# Editing a minibinder against a C-type lectin domain

The target is a C-type lectin domain-containing protein from Clupeocephala: MQKGEANVSALTSTIVKLQQESKRLQEEKEALKANLTAIMASKGTAKPPAACPTDWRLFNNSCYLISSVRANWEGGQAYCQDRGAHLAIILTAEEQTFLWDLLPRGHWNSFWFGITDGETEDVWKWIDGSPLVGGFWEENEPNNHINEDCGYIIKTRVLTRVATKSWYDAPCFMSMPFICEKKLGS

The starting design is a 64-residue minibinder: PSKKLISLLNRLASVKNFLGKVIDRAKSEGGDDEEDQKQYLEVTAQIYNKIEELEKLIAEEAAQ

A model of the two together, with the target as the first chain:
Amino acid sequence: MQKGEANVSALTSTIVKLQQESKRLQEEKEALKANLTAIMASKGTAKPPAACPTDWRLFNNSCYLISSVRANWEGGQAYCQDRGAHLAIILTAEEQTFLWDLLPRGHWNSFWFGITDGETEDVWKWIDGSPLVGGFWEENEPNNHINEDCGYIIKTRVLTRVATKSWYDAPCFMSMPFICEKKLGS
Amino acid sequence: PSKKLISLLNRLASVKNFLGKVIDRAKSEGGDDEEDQKQYLEVTAQIYNKIEELEKLIAEEAAQ
Repeated sequence: MQKGEANVSALTSTIVKLQQESKRLQEEKEALKANLTAIMASKGTAKPPAACPTDWRLFNNSCYLISSVRANWEGGQAYCQDRGAHLAIILTAEEQTFLWDLLPRGHWNSFWFGITDGETEDVWKWIDGSPLVGGFWEENEPNNHINEDCGYIIKTRVLTRVATKSWYDAPCFMSMPFICEKKLGS
Repeated sequence: PSKKLISLLNRLASVKNFLGKVIDRAKSEGGDDEEDQKQYLEVTAQIYNKIEELEKLIAEEAAQ
């Protein structure tokens, strides 16, 4: 009985904390909406929106570049960093679909993006160190479980393939084109 | 075997597994057009060159 009571008390405390955090986030959301409305009302004095550099494509608050050069995964990251960017971090199906739609079709047109399991085998992390949750892996991918691997996208000529099942893994030292991302106006 | 030799052997195994994936994709999804064949040859050449490089490094490490 006391063990069950302690568990209920701990769960109740957690629920209260989550409810308090939910209320705080809702209030912050309403404050942000009010700030946005005020900014829109003053747009006659706002400076022009930032734009992506030439040859970079805009999606939401980021600019993306599909490289015309090849590199291994680390070389691709260095290339992106020289331009104030990083290998792409792909968090939503909408973002994934946008990038996939930009890619040329080809059975062998592979593009690195910002994911690797190089620190801990089979533990995938984004280039910024954050953990992968889910992902748009092809069925039975990732499947190269030996040594450090990196993630790439391919858009084959098989028309039934879809954007949300297009990730594969390969040894990070393989050379291929890659996708850079940077925040708009960063 | 040394840690370096073990690491090289693991890298070789990984590249050979990747070669298998590339070959399997060619069997199931490869195109007949000239550009697809050129790209396939370029990808496989890169893989074979890496295998050759790793085999050389492994032989050098194993001789110590």

The site is mostly target loops, with strands contributing Y152, I154 and Y168 to A170. It includes an exposed W108, nonpolar P171, F173 and M174, and a largely polar stretch from E141 to D149. The binder meets it with helix 1, helix 2 and the loop between them.

All structures and effects described here are computed predictions, not measurements. Each candidate is made from, and compared with, the parent sequence, meaning the best design so far. Edits are always to the binder.

## 1. F18Y and Q39I

In helix 1, F18 rests on the target's Y152, A170, P171 and M174. In helix 2, Q39 touches target W108 and hydrogen-bonds to N109. Predicted binding is unchanged, and neither edit is kept. Y18 covers the same patch, suggesting that either ring fits. I39 stays against W108 but cannot make the hydrogen bond.

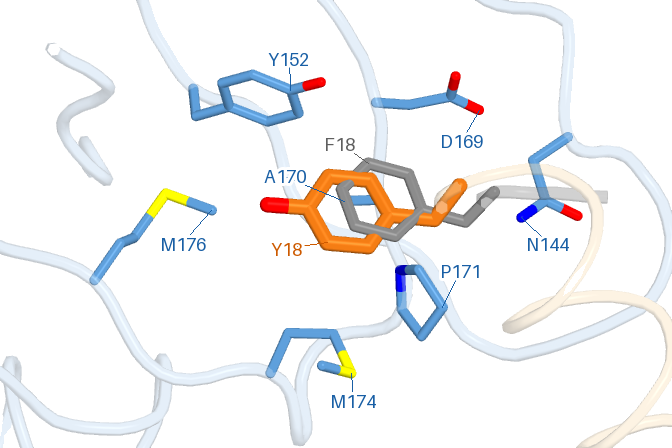
F18Y near target Y152, A170, P171 and M174, with the old side chain gray, the new one orange and target residues blue. The close-ups each come from a single predicted structure, whose polar contacts are dashed; the text counts only contacts that most of the models share.

## 2. N17F and E29W

N17 hydrogen-bonds to target N144. E29, at the end of helix 1, touches target V158 and forms a salt bridge with R161. The pair is predicted to stabilize the complex and enters the parent sequence. F17 lies against target N143 and N144, while W29 spreads over H107, I154, T156, V158 and Y168. Burying this surface probably outweighs the lost polar bonds, though either ring could be responsible.

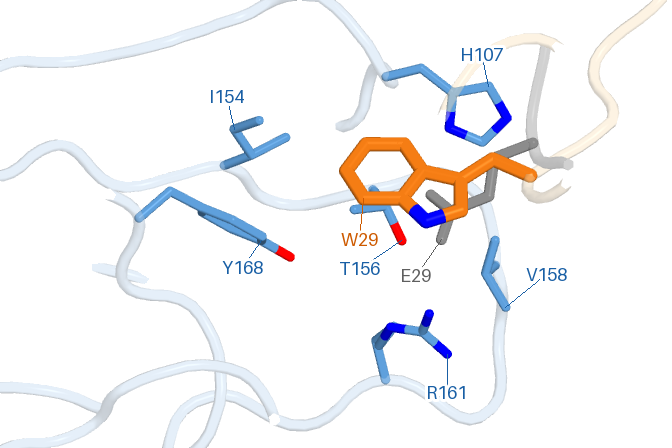
E29W among target H107, I154, T156, V158, R161 and Y168.

## 3. R11K, V22T and R25Q

R11 touches target F173, and V22 touches W108. R25 leans on target W108 and Y168, pairs with E141 and hydrogen-bonds to Y152. The edits are predicted to be harmless but are not retained. K11 and T22 keep the old contacts, whereas Q25 only grazes its neighbors, so the arginine's bonds seem dispensable here.

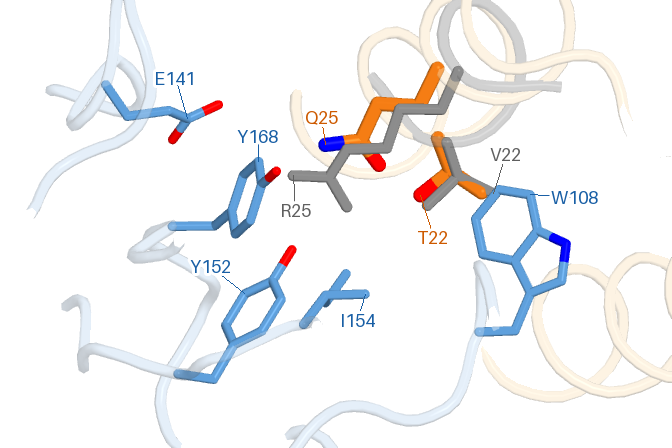
R25Q and V22T near target W108, E141, Y152 and Y168.

## 4. R11S, F18V and W29Q

R11 meets target F173, F18 covers the patch around P171, and W29 spans the surface around I154 and V158. Predicted binding is sharply reduced. S11 finds a hydrogen bond to target N147, but V18 reaches only P171 and Q29 only H107. Removing both rings probably uncovers more nonpolar surface than new hydrogen bonds can offset.

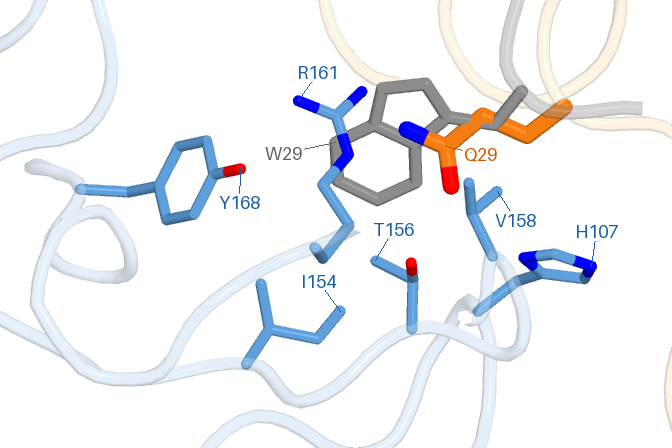
W29Q near target H107, I154, V158 and Y168.

## 5. A13V and F18N

A13 touches target I146, and F18 sits on the P171 patch. This candidate is predicted to destabilize the complex. V13 scarcely meets I146, and N18 retains only P171. As with valine, a smaller residue at 18 leaves the patch partly bare, a likely cause, although A13V may contribute.

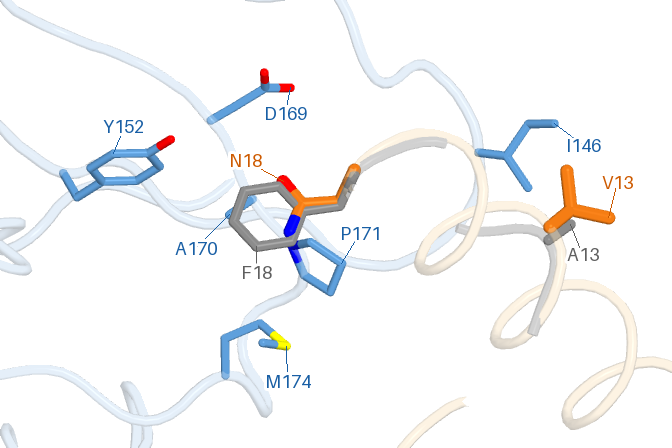
F18N and A13V near target I146, Y152, P171 and M174.

## 6. A13S

This edit adds a hydroxyl to the alanine beside target I146. It is predicted to be harmless, and the parent sequence stands. S13 keeps the contact, presumably because it is still small.

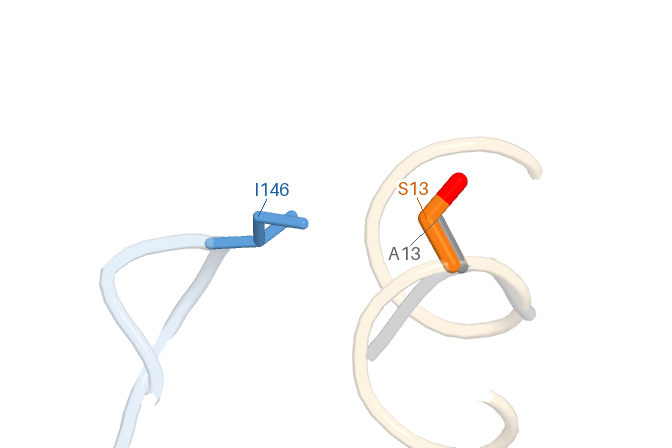
A13S beside target I146.

## 7. R11Y, R25Y and W29H

R11 touches target F173, R25 bonds to E141 and Y152, and W29 covers the I154 surface. The combination is predicted to be harmful. Y11 shifts to target N147, and Y25 touches W108 and T156 without the old bonds. H29 keeps V158 and hydrogen-bonds to R161 but loses I154 and Y168. Its smaller, more polar ring may explain part of the decline.

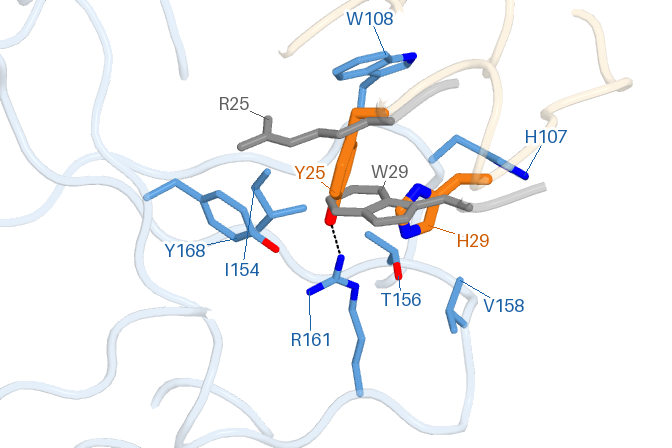
W29H and R25Y near target W108, I154, V158, R161 and Y168.

## 8. R11M

Methionine replaces the arginine lying against target F173. Predicted binding is unchanged, and the edit is set aside. M11 makes the same contact, so positive charge appears unnecessary here.

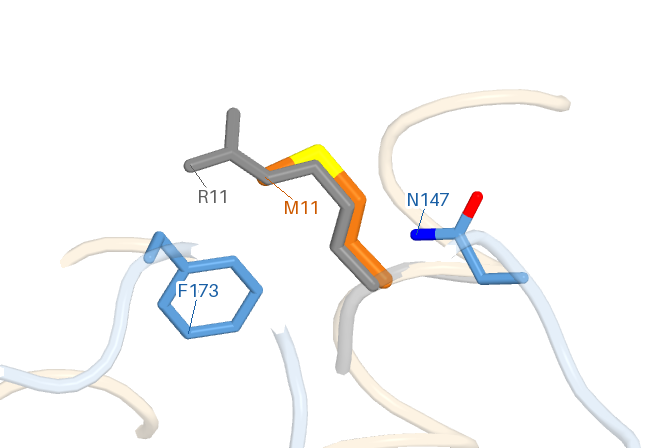
R11M near target N147 and F173.

## 9. K21A

K21, in helix 1, forms salt bridges with target E141 and D169 and hydrogen-bonds to N143 and the D169 backbone. Alanine is predicted to destabilize the complex. A21 merely brushes N143. This lone edit points to the value of a long, positive side chain that reaches the acidic pair.

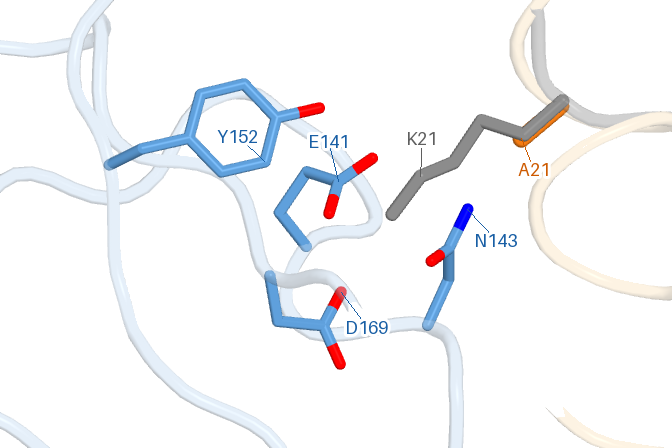
K21A near target E141, N143 and D169.

## 10. S14V, K21T and Y40M

S14 hydrogen-bonds to target N144 and the I146 backbone, K21 pairs with E141 and D169, and Y40 touches W108. Predicted binding is reduced. V14 trades its bonds for contact with target P171, T21 keeps only the N143 bond, and M40 touches H107 and W108. Lost polar pairing at 14, 21 or both is the likely cost.

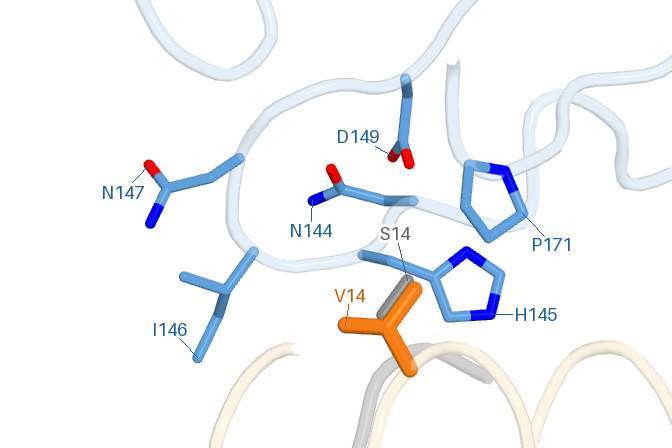
S14V near target N144, I146, D149 and P171.

## 11. D33N

D33, in the binder's loop, only grazes target R157 in this parent sequence. Neutralizing it is predicted to be harmless, and the edit is not kept. N33 is equally detached, so there was probably little to lose.

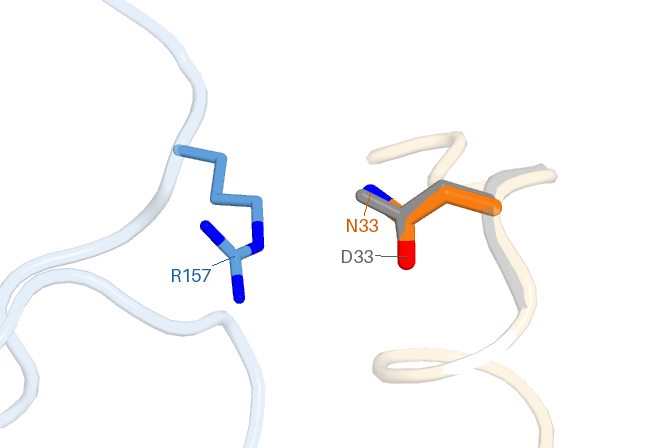
D33N near target R157.

## 12. S14N

Asparagine replaces the serine bonded to target N144 and the I146 backbone. The edit is predicted to be helpful and joins the parent sequence. N14 keeps both partners, adds a hydrogen bond to target D149 and touches N147. The longer amide seems to reach further into this polar loop.

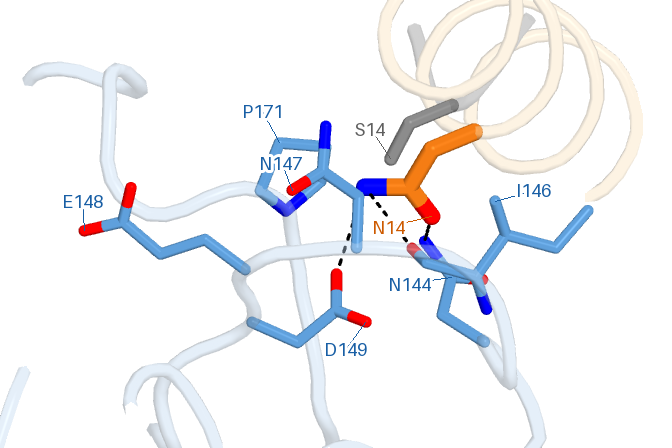
S14N among target N144, I146, N147 and D149.

## 13. D32F, D36G and V43I

D32, in the loop, has no lasting target contact. In helix 2, D36 forms a salt bridge with target R157, and V43 skims W108 and M174. Predicted binding is improved, and all three edits are carried forward. F32 settles against target H107 and W108, the G36 backbone hydrogen-bonds to W108, and I43 also rests on that tryptophan. Enclosing W108 plausibly repays the lost salt bridge, but no edit can be credited alone.

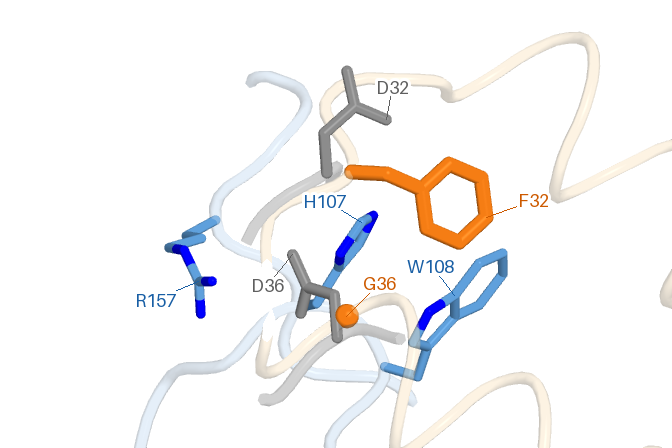
D36G and D32F near target H107, W108 and R157.

## 14. F17N, K27E and W29E

F17 lies on target N143 and N144, and K27 makes no consistent contact. W29 now reaches target W108 and L159 as well as the I154 surface. These edits are predicted to be harmful. N17 and E29 restore polar bonds, including the salt bridge to R161, while E27 stays clear of the target. As in candidate 2, the rings appear to be worth more than those bonds.

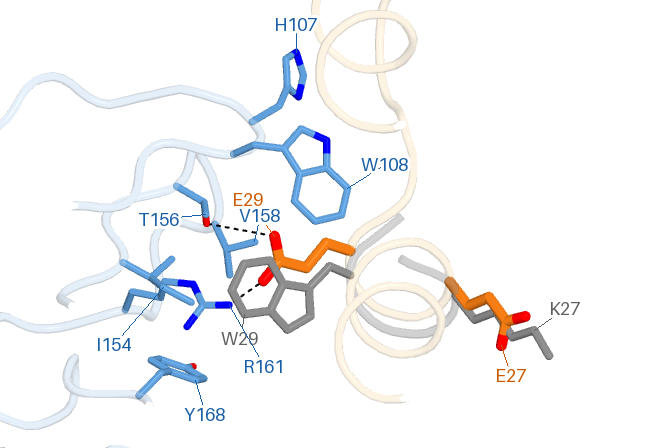
W29E and K27E, with target W108, I154, T156, V158 and R161.

## 15. W29F

Phenylalanine replaces the tryptophan that stretches from target W108 to Y168. This is predicted to destabilize the complex. F29 touches H107, W108, V158 and L159 but misses I154, T156 and Y168. Aromatic character alone seems insufficient without tryptophan's breadth.

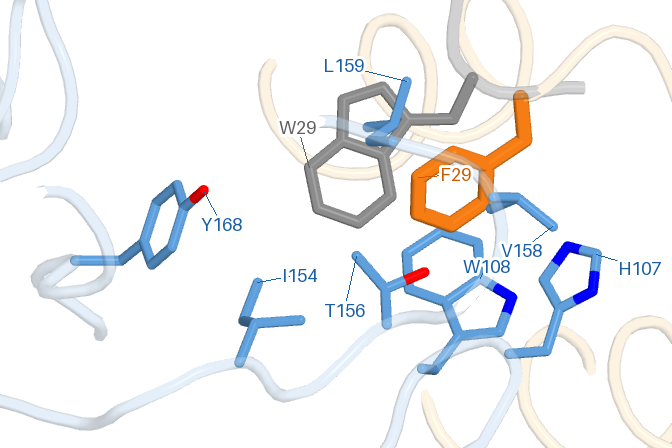
W29F among target W108, I154, V158, L159 and Y168.

## 16. N10F, N14F and Q46D

N10 touches target I146, and N14 bonds to D149. Q46, in helix 2, lies on target M174 and S175 and bonds to the latter's backbone. The set is predicted to be very harmful. F10 finds no steady partner, F14 touches the polar loop without bonding to it, and D46 exchanges its contacts for a salt bridge with target R70. The lost hydrogen bonds may matter, but the edits cannot be separated.

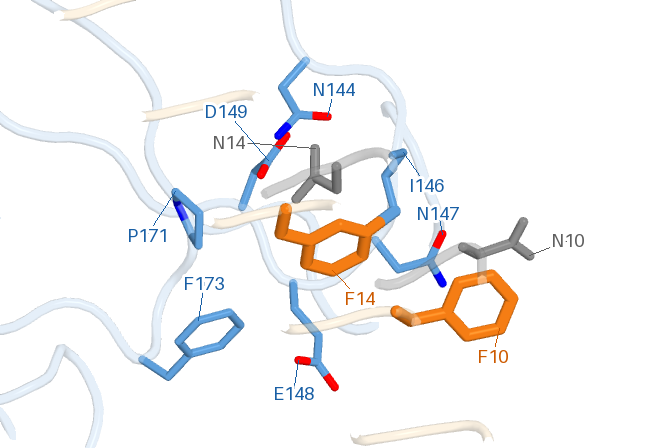
N14F and N10F near target I146, N147, E148, D149 and P171.

## 17. R25F, G36E and I47N

R25 touches target W108 and I154 and bonds to Y152. The G36 backbone bonds to W108, and I47 rests on M174. Predicted binding is greatly reduced. The binder cannot be placed reliably in this model, so contacts cannot explain the result.

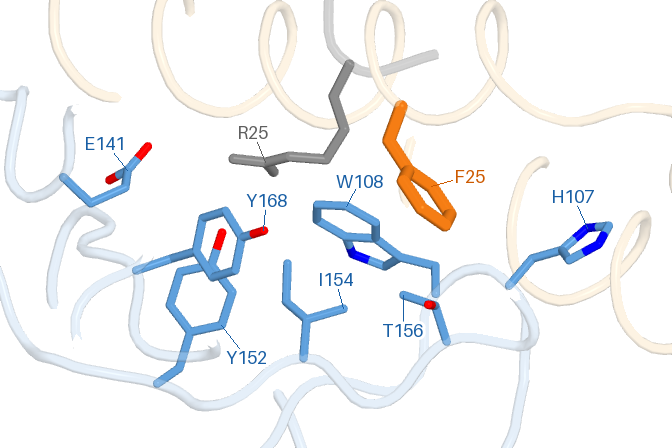
R25F, with target W108, Y152 and I154.

## 18. N14V and D33S

N14 bonds to target D149, and D33 now forms a salt bridge with R157. The pair is predicted to destabilize the complex. V14 touches only target I146, and S33 hydrogen-bonds to H107 instead of pairing with R157. A nonpolar residue at 14 again accompanies a decline, though D33S may share the responsibility.

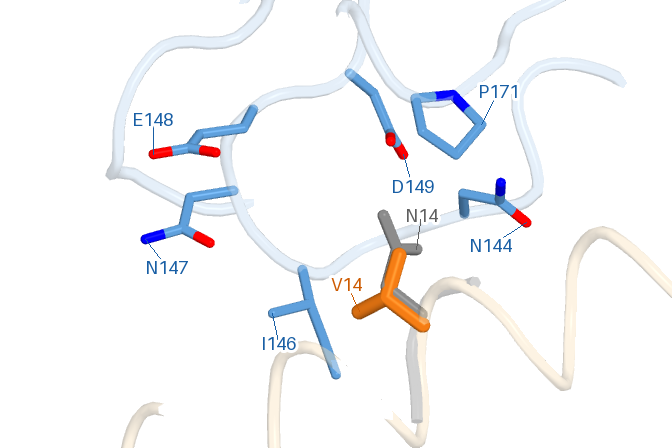
N14V near target I146, N147 and D149.

## What this target wants

The best design overall is candidate 13: PSKKLISLLNRLANVKFFLGKVIDRAKSWGGFDEEGQKQYLEITAQIYNKIEELEKLIAEEAAQ

It carries S14N, N17F, E29W, D32F, D36G and V43I. Its predicted binding is greatly improved over the start, and its interface is modelled with confidence.

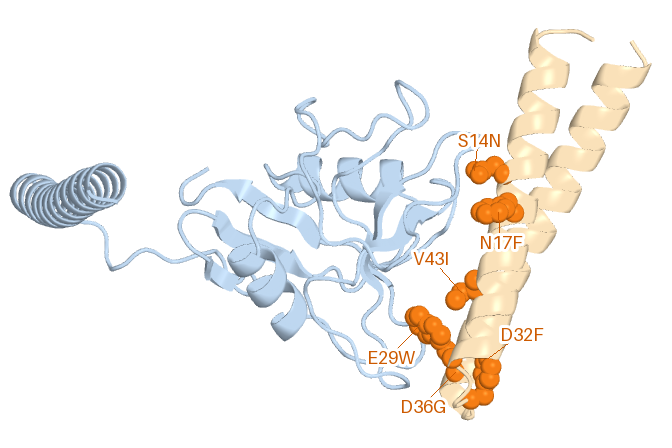
The whole final complex, with the target pale blue, the binder pale orange and side chains that differ from the start as orange spheres.

The predictions favor large rings over the target's nonpolar patches: tryptophan at binder position 29, across I154, V158 and Y168, and phenylalanine or tyrosine at 18, over P171 and M174. They also favor specific polar partners, with asparagine at 14 reaching target D149 and lysine at 21 meeting E141 and D169. These preferences are clearest at 14, 21 and 29, where single edits isolate them.

The binder's F17 against target N143 and N144, and its F32, G36 and I43 around W108, are favored too, though only as parts of combined edits. Binder position 11 appears to tolerate other long side chains, and 13 accepts alanine or serine.

The predictions argue against smaller residues at 18 or 29, nonpolar ones at 14, and removing the long, charged side chain at 21. A new salt bridge or hydrogen bond is not expected to make up for losing a well-placed ring.